# Mutations in a nanobody against a PIN domain protein

Target, a PIN domain-containing protein from Cyclobacteriaceae: MIVPDTNIWIEFFKQSDHITPQIKDLLKHRQIATLEPIFSELIYGVRTNDEKEIVLSYWRILPKLNFSLLKAAEFANSNNYLNLGIGLIDAVIIEPVISNNLKLWTLDKKISRVVDAQFLY

Starting nanobody (VHH): QVQLQESGGGLVQAGGSLRLSCAASGSIVSKFSMGWYRQAPGKQRELVAHSAFEDFGVYADSVKGRFTISRDNAKNTVYLQMNSLKPEDTAVYYCNAFKGFGRGPYYRYWGQGTQVTVSS

A model of the two together, with the target as the first chain:
């Protein structure tokens, strides 16, 4: 299972030529899971009700990981994320991916330099 | 400019079926996200089905299992197969094409709509 971060989803909804073919394949083969913080960021950023409805249509069909704000905060503190410039919302995304032994798909080089390669897509 | 033209609407009895078509001018179906929306009198327009690419669709809960979106990129056409129709499906149905998302540039086109009326 692959967990695309918020920016990957934005590129998919834009129909970006670079990202869309890979997401198509993962969606067809049911290889995508998500987190409420990711779709919360997507909903926060929509411009119209039509965009919101599209985002919510994907939210309804995707497998969802459980997460804990406090568990993610403890994880981020133990890994010194504050000094590495990794925010709490990123930690809330990263921690469940690692604890479920899944792979995070991210465009953020700060995250990909910190997260062990076995947890990166 | 892109133009979308819906067809296939009409009057049907509950339990019946209709197939809507949306012909696009220009070669956009392969490059755009395609969708069907509907608007009943006095209600907000709502998403019915969305297809980001061929052989994939997401649906509103109210139509899941009854409606199927499909697209034919070669014919530049999008379809909505509507089965087991109910009176609450009565609405004007709109085809939509869009590319882009959020605060970036994006393109959005709407058809003129086709009336679907389901009698009880």
């Amino acid at each position: 299972m692959i967990v695309p971060d918020t920016n990957i989803w934005i590129e998919f909804f834009k129909q970006s030529d670079h990202i869309t073919p890979q997401i198509k394949d993962l969606l067809k083969h049911r290889q995508i899971a998500t987190l409420e913080p990711i779709f919360s960021e997507l909903i926060y950023g929509v411009r119209t009700n039509d965009e919101k409805e599209i985002v919510l249509s994907y939210w309804r069909i995707l497998p969802k990981l459980n997460f804990s704000l406090l568990k993610a905060a403890e994880f981020a503190n133990s890994n010194n994320y504050l000094n590495l410039g990794i925010g709490l919302i990123d930690a809330v995304i990263i921690e469940p991916v690692i604890s479920n032994n899944l792979k995070l798909w991210t465009l953020d080089k700060k995250i990909s330099r910190v997260v062990d390669a076995q947890f990166l897509y | 400019q892109v133009q979308l033209q819906e067809s296939g609407g009409g009057l049907v009895q509950a339990g019946g079926s209709l197939r809507l078509s949306c012909a696009a001018s220009g070669s956009i179906v392969s490059k755009f996200s395609m969708g069907w929306y509907r608007q009943a009198p006095g209600k907000q327009r709502e998403l019915v089905a969305h297809s980001a690419f061929e052989d994939f669709g997401v649906y509103a809960d109210s139509v899941k299992g009854r409606f199927t979106i499909s697209r034919d990129n070669a014919k530049n056409t999008v379809y909505l197969q509507m089965n087991s129709l109910k009176p609450e499906d009565t609405a004007v149905y709109y085809c939509n094409a869009f590319k882009g998302f959020g605060r970036g540039p994006y393109y959005r086109y709407w058809g003129q709509g086709t009336q679907v009326t389901v009698s009880s």

The site is mostly helical. Target Phe12, Leu27, Ile54, Tyr58 and Ile61 offer nonpolar surface to the binder's CDR2, while Ile10, Phe13 and Val46 meet CDR3. Charged target residues, including Lys24, Lys28, Arg47, Asp50 and Glu51, lie alongside.

Nothing was assayed: all structures and effects on binding are a model's predictions. Numbering is sequential along each chain, without an antibody scheme. Mutations are always in the binder, and each trial is compared with the template, the best design so far.

## Trial 1: Ala52Leu and Phe53Glu

The pair is predicted to bind worse. In CDR2, Ala52 touches target Phe12, and Phe53 lies against target Phe12, Lys24, Leu27 and Lys28. The variant cannot be placed reliably. Leucine may crowd the site, or glutamate may suit the nonpolar surface poorly despite the nearby lysines.

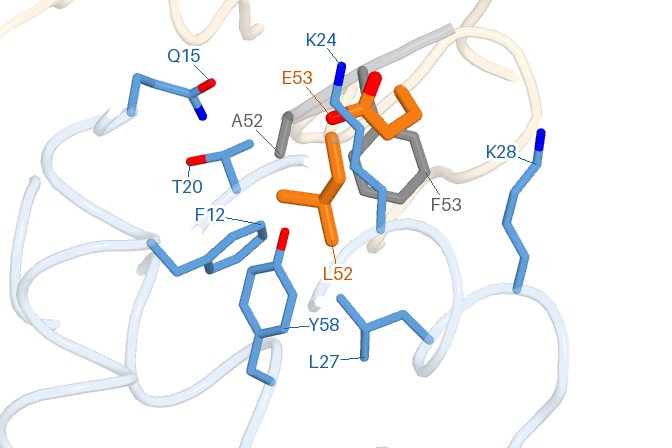
Ala52Leu and Phe53Glu overlaid on the template's pose near target Phe12, Lys24 and Leu27, with old side chains gray, new ones orange and target residues blue. Each close-up shows one of several predicted models, with close polar atoms joined by dashes; the description keeps to bonds found in a majority of the models.

## Trial 2: Val58Ser

Predicted affinity falls. Binder Val58, in CDR2, rests on target Ser57, Tyr58 and Ile61, whereas serine yields no dependable pose. A small polar side chain probably covers this patch too poorly.

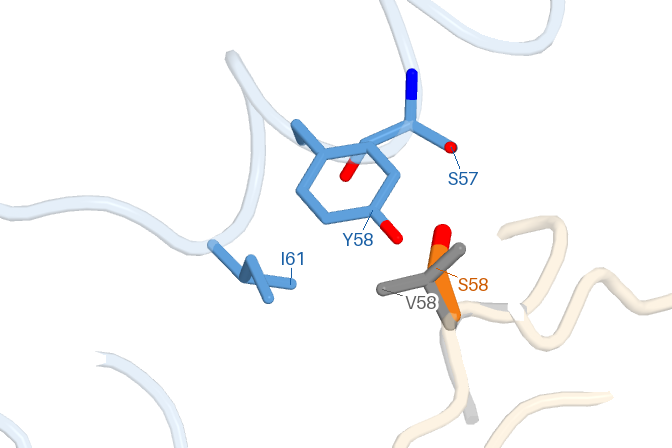
Val58Ser overlaid on the template's pose, beside target Ser57, Tyr58 and Ile61.

## Trial 3: Asp55Ile and Phe101Pro

This variant is less likely to bind, by the model. Asp55 in CDR2 only grazes target Lys28, but Phe101 in CDR3 nestles among target Ile10, Phe13, Lys14, Val46, Glu51 and Val55. The new pose is uncertain. Losing the ring is the likelier cause, though neither mutation is tested alone.

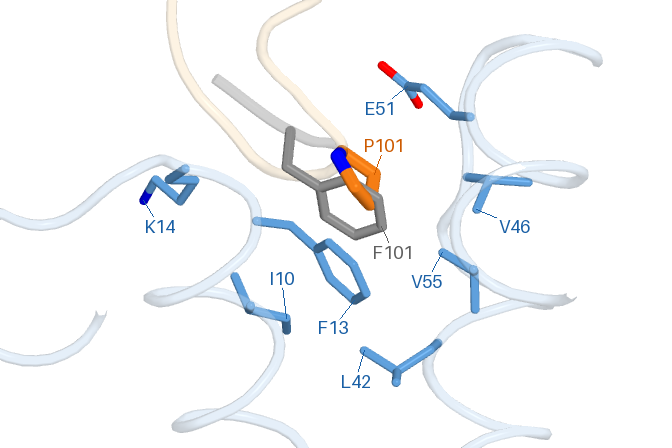
Phe101Pro among target Ile10, Phe13, Val46 and Val55.

## Trial 4: Ala52Val

Predicted affinity holds level. Valine keeps the contact with target Phe12 and adds packing and a backbone hydrogen bond with Lys24. Binder Phe53, however, lets go of target Phe12 and Leu27, so gains and losses may cancel.

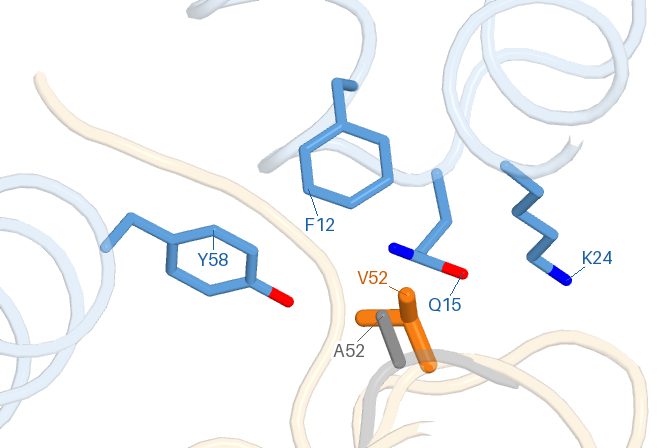
Ala52Val near target Phe12 and Lys24.

## Trial 5: Lys99Arg

The variant is predicted to bind about as well. Lys99 in CDR3 leans on target Gln15, while arginine keeps the charge and only brushes Lys14 and Gln15. This packing seems to matter little.

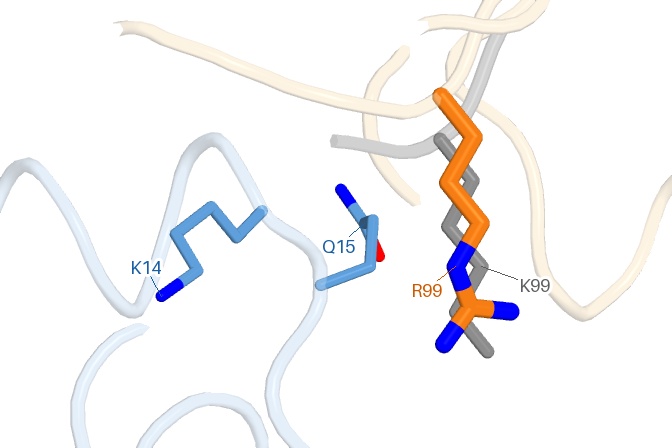
Lys99Arg beside target Lys14 and Gln15.

## Trial 6: Phe53Leu and Tyr106Glu

Predicted affinity is essentially unchanged. Leucine retains target Lys24, Leu27 and Lys28 but misses Phe12. In CDR3, Glu106 replaces the tyrosine's packing on target Arg47 with a salt bridge, yet sits near the like-charged Glu51, which may offset the attraction.

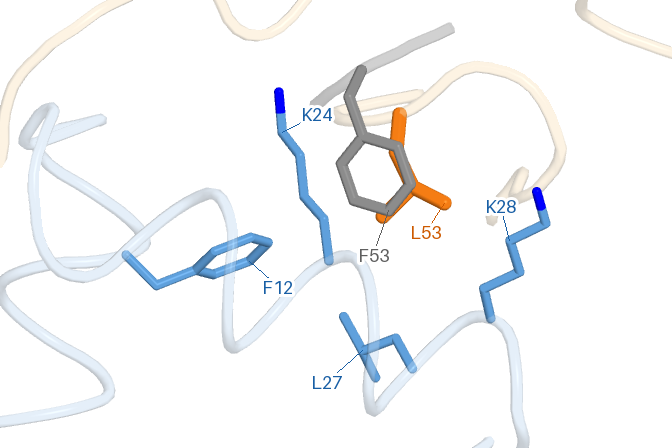
Phe53Leu with target Phe12, Lys24, Leu27 and Lys28.

## Trial 7: Gly102Pro

The model makes this variant less likely to bind. The backbone of Gly102, in CDR3, hydrogen-bonds to target Glu51, and with proline no trustworthy pose emerges. Proline lacks an amide hydrogen and restricts the backbone, and either could disrupt the loop.

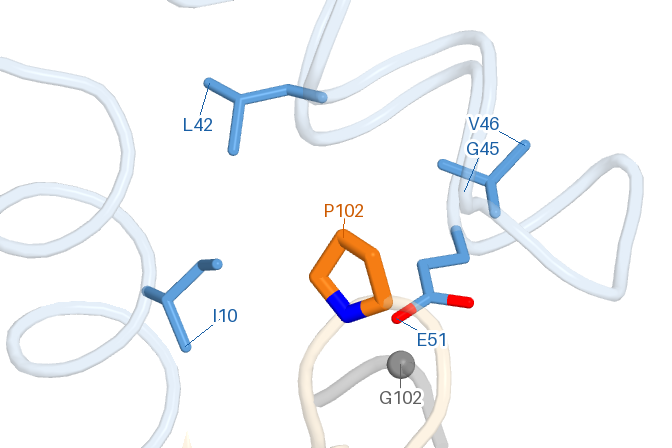
Gly102Pro near target Gly45, Val46 and Glu51.

## Trial 8: Phe56Leu and Lys99Ile

Together these are predicted to bind worse. They remove a CDR2 ring lying on target Leu27 and Tyr58, and the lysine beside target Gln15. With no reliable pose, the contacts cannot say which is responsible.

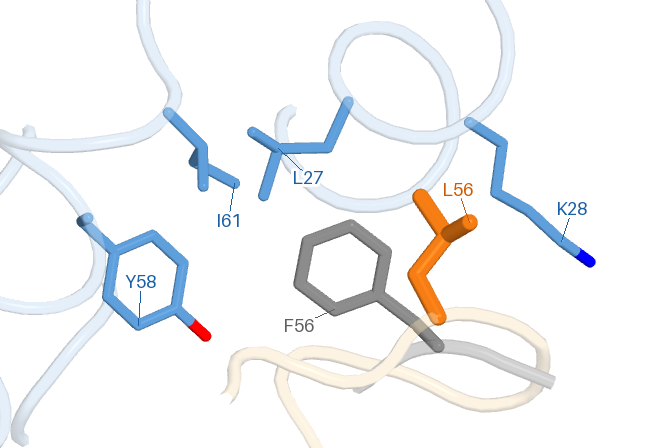
Phe56Leu overlaid on the template's pose, near target Leu27 and Tyr58.

## Trial 9: Phe53Leu and Gly102Asp

Predicted affinity falls. The pose is uncertain, but Leu53 is tolerated in trial 6, so suspicion rests on Asp102. It restricts the backbone and brings a negative charge to where glycine bonds with target Glu51.

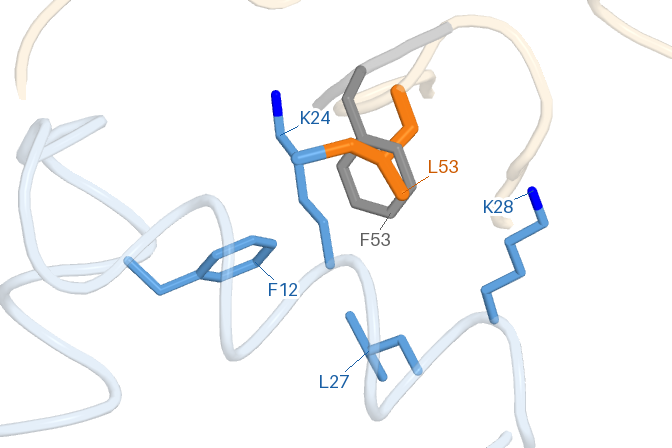
Phe53Leu beside target Phe12, Lys24, Leu27 and Lys28.

## Trial 10: Phe56Met

By the model, binding is about as likely as before. Methionine gives up target Leu27 and Tyr58 and just skims Ile61, while binder Ala52 shifts from target Phe12 to Tyr58. The ring at 56 appears dispensable.

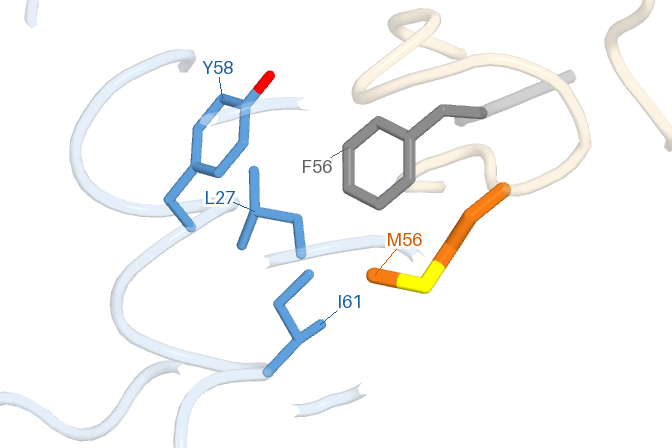
Phe56Met near target Leu27, Tyr58 and Ile61.

## Trial 11: Arg108Leu

Predicted affinity rises sharply, and this becomes the template. Arg108 in CDR3 forms a salt bridge with target Glu51, whereas leucine makes no lasting target contact. Hydrogen bonds appear elsewhere: binder Tyr37 to the backbone of target Asp50, binder His50 to target Ser57, and binder Gly100 to target Phe13, backbone to backbone. Binder Phe101 leaves target Lys14, Glu51 and Val55, and now sits among Ile10, Phe13, Leu42, Gly45 and Val46.

The benefit seems indirect. Exposed salt bridges often contribute little, and removing this one may let CDR3 seat better.

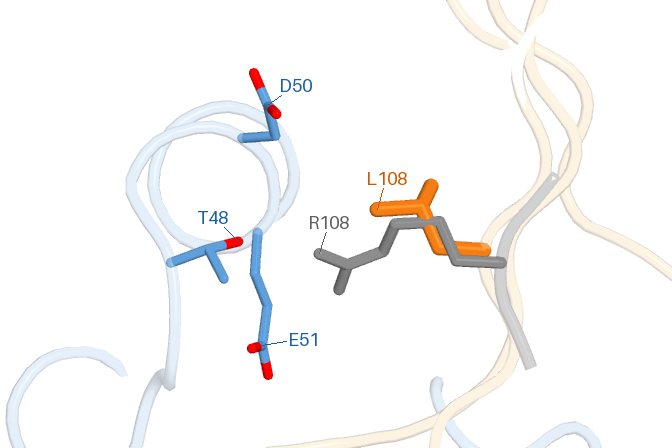
Arg108Leu near target Thr48, Asp50 and Glu51.

## Trial 12: Phe53Trp

The variant is predicted to bind far worse. Tryptophan touches the same target residues as phenylalanine does in this template: Lys24, Leu27 and Lys28. Farther off, CDR3 gains hydrogen bonds to target Arg47, but binder Tyr37 loses target Asp50. The larger ring may shift the whole binder, though the local contacts do not explain the drop.

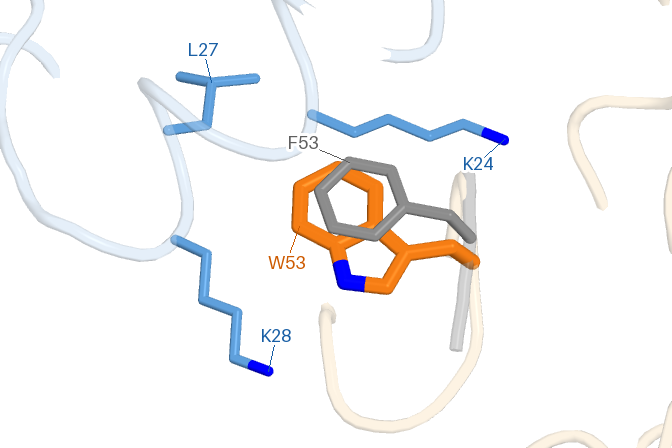
Phe53Trp against target Lys24, Leu27 and Lys28.

## Trial 13: Tyr106Glu

Predicted affinity hardly moves. The tyrosine packs against target Arg47 and hydrogen-bonds to Thr48. Glutamate does neither, lies near target Glu51 and this time forms no salt bridge. Binder Gly102 gains a backbone bond to target Arg47, perhaps compensating.

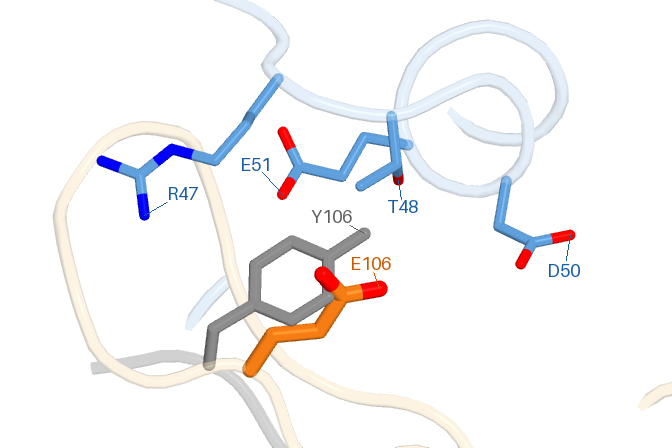
Tyr106Glu near target Arg47, Thr48 and Glu51.

## Trial 14: Ala52Val and Phe101Leu

This pair is much less likely to bind, by the model. Val52 contacts target Tyr58 instead of Phe12. Leu101 keeps target Phe13 but trades Ile10, Leu42, Gly45 and Val46 for Glu51 and Val55. Since Val52 is neutral on the earlier template, an underfilled pocket at 101 is the more plausible cause.

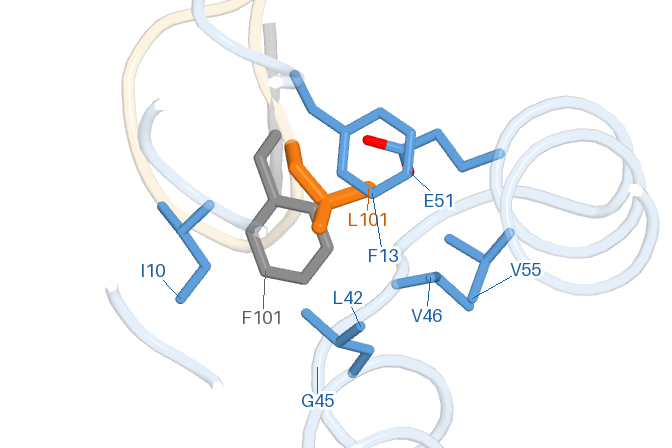
Phe101Leu among target Ile10, Phe13, Leu42, Val46 and Val55.

## Trial 15: Ala52Pro and Tyr107Asp

The pair is predicted to bind better, and both mutations join the template. Proline keeps alanine's contact with target Phe12, while CDR3 position 107 has no persistent target contact before or after. Binder Leu47 gains packing on target Ile54, binder His50 switches its hydrogen bond from target Ser57 to Tyr58, and binder Gly102 bonds to target Arg47. Proline may stiffen CDR2, or aspartate may temper the positive charge of CDR3; their shares are unknown.

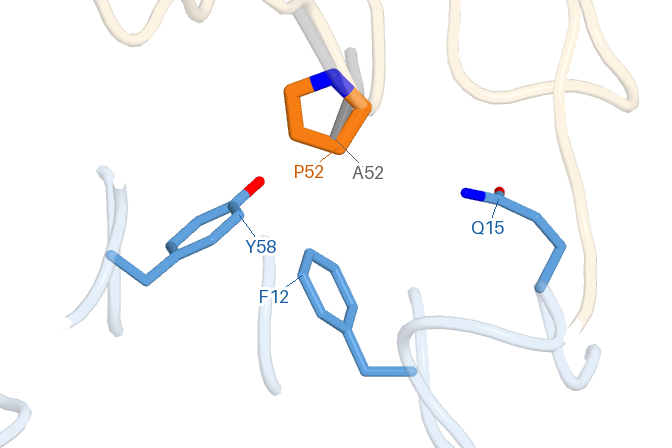
Ala52Pro beside target Phe12 and Tyr58.

## Trial 16: Gly100Asp and Phe101His

Predicted affinity falls steeply. Gly100 pairs with the backbone of target Phe13, and Phe101 fills the adjacent nonpolar pocket. The variant finds no credible pose. Aspartate may distort the loop, histidine may be too polar for the pocket, or both.

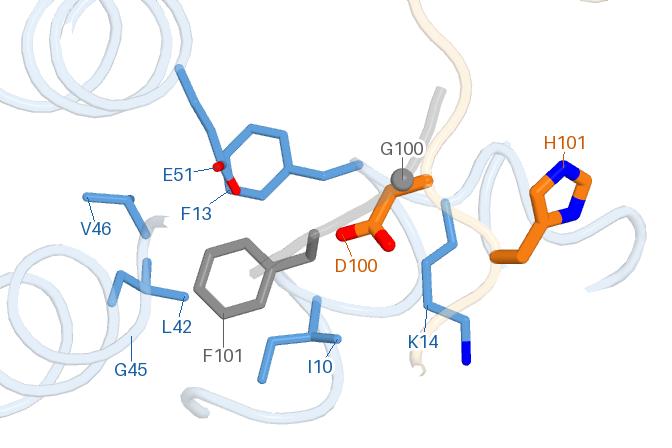
Gly100Asp and Phe101His overlaid on the template's pose, near target Ile10, Phe13 and Val46.

## Trial 17: Phe53Gln

The model expects far weaker binding. Phenylalanine covers target Phe12, Lys24, Leu27 and Lys28, whereas glutamine leaves the pose unresolved. This patch probably needs a hydrophobic partner, consistent with the tolerance of leucine and the result for the glutamate-containing pair.

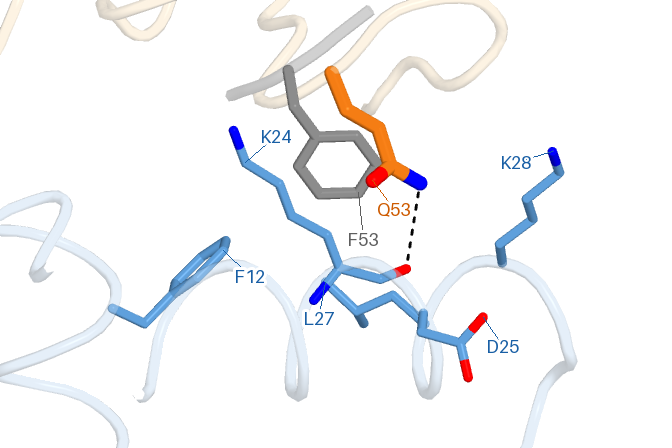
Phe53Gln near target Phe12, Lys24, Leu27 and Lys28.

## Trial 18: Ser33Ala and Val58Ile

Predicted affinity rises, and both mutations are kept. In CDR1, alanine only grazes target Gln15, as serine does. Ile58 covers target Ser57, Tyr58 and Ile61 like valine, but with an extra carbon. Binder Pro52 also gains target Tyr58, and binder Lys99 gains target Lys14. Fuller packing at 58 would fit the loss with serine in trial 2, but Ala33 may contribute too.

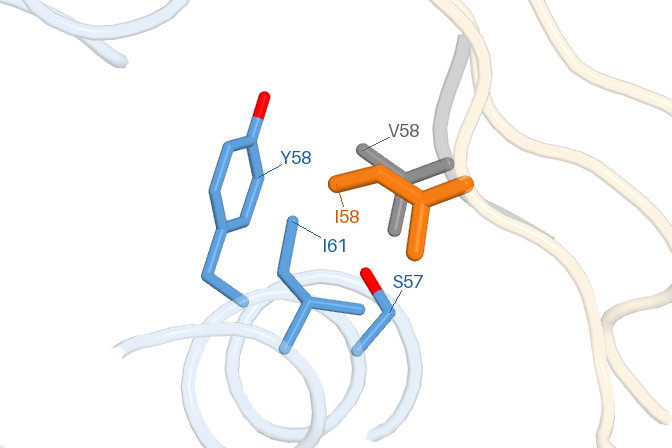
Val58Ile against target Ser57, Tyr58 and Ile61.

## The final design

The best design carries Ser33Ala, Ala52Pro, Val58Ile, Tyr107Asp and Arg108Leu. It is predicted to bind far better than the start, with a confidently modelled interface.

Final sequence: QVQLQESGGGLVQAGGSLRLSCAASGSIVSKFAMGWYRQAPGKQRELVAHSPFEDFGIYADSVKGRFTISRDNAKNTVYLQMNSLKPEDTAVYYCNAFKGFGRGPYDLYWGQGTQVTVSS

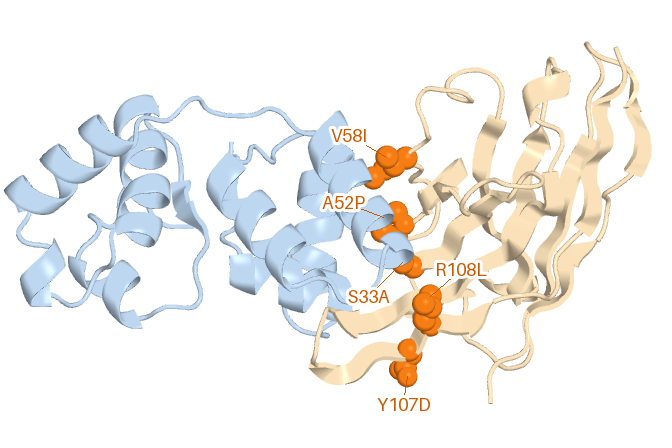
The final complex, with the target pale blue, the binder pale orange and side chains that differ from the start as orange spheres.

## What this target wants

The predictions favor hydrophobic side chains of the right size. Binder Phe53 covers target Phe12, Lys24, Leu27 and Lys28; leucine appears tolerable there, but tryptophan and polar residues are best avoided. Position 58 favors valine or isoleucine against target Tyr58 and Ile61. Phe101 occupies the pocket around target Ile10, Phe13 and Val46, and every replacement fares worse, although always alongside another mutation.

The model also favors keeping glycine at 100 and 102, where the binder's backbone bonds to target Phe13, Arg47 and Glu51. Compact residues suit 52, while 56, 99 and 106 allow some variation. Framework Tyr37, Arg45 and Trp110 meet target Asp50, and binder Leu47 and His50 meet target Ile54, but none is tested.

Charge pairing alone is a poor guide here. Glutamate at 106 brings no predicted gain, and the predictions strongly favor leucine over the salt-bridging arginine at 108.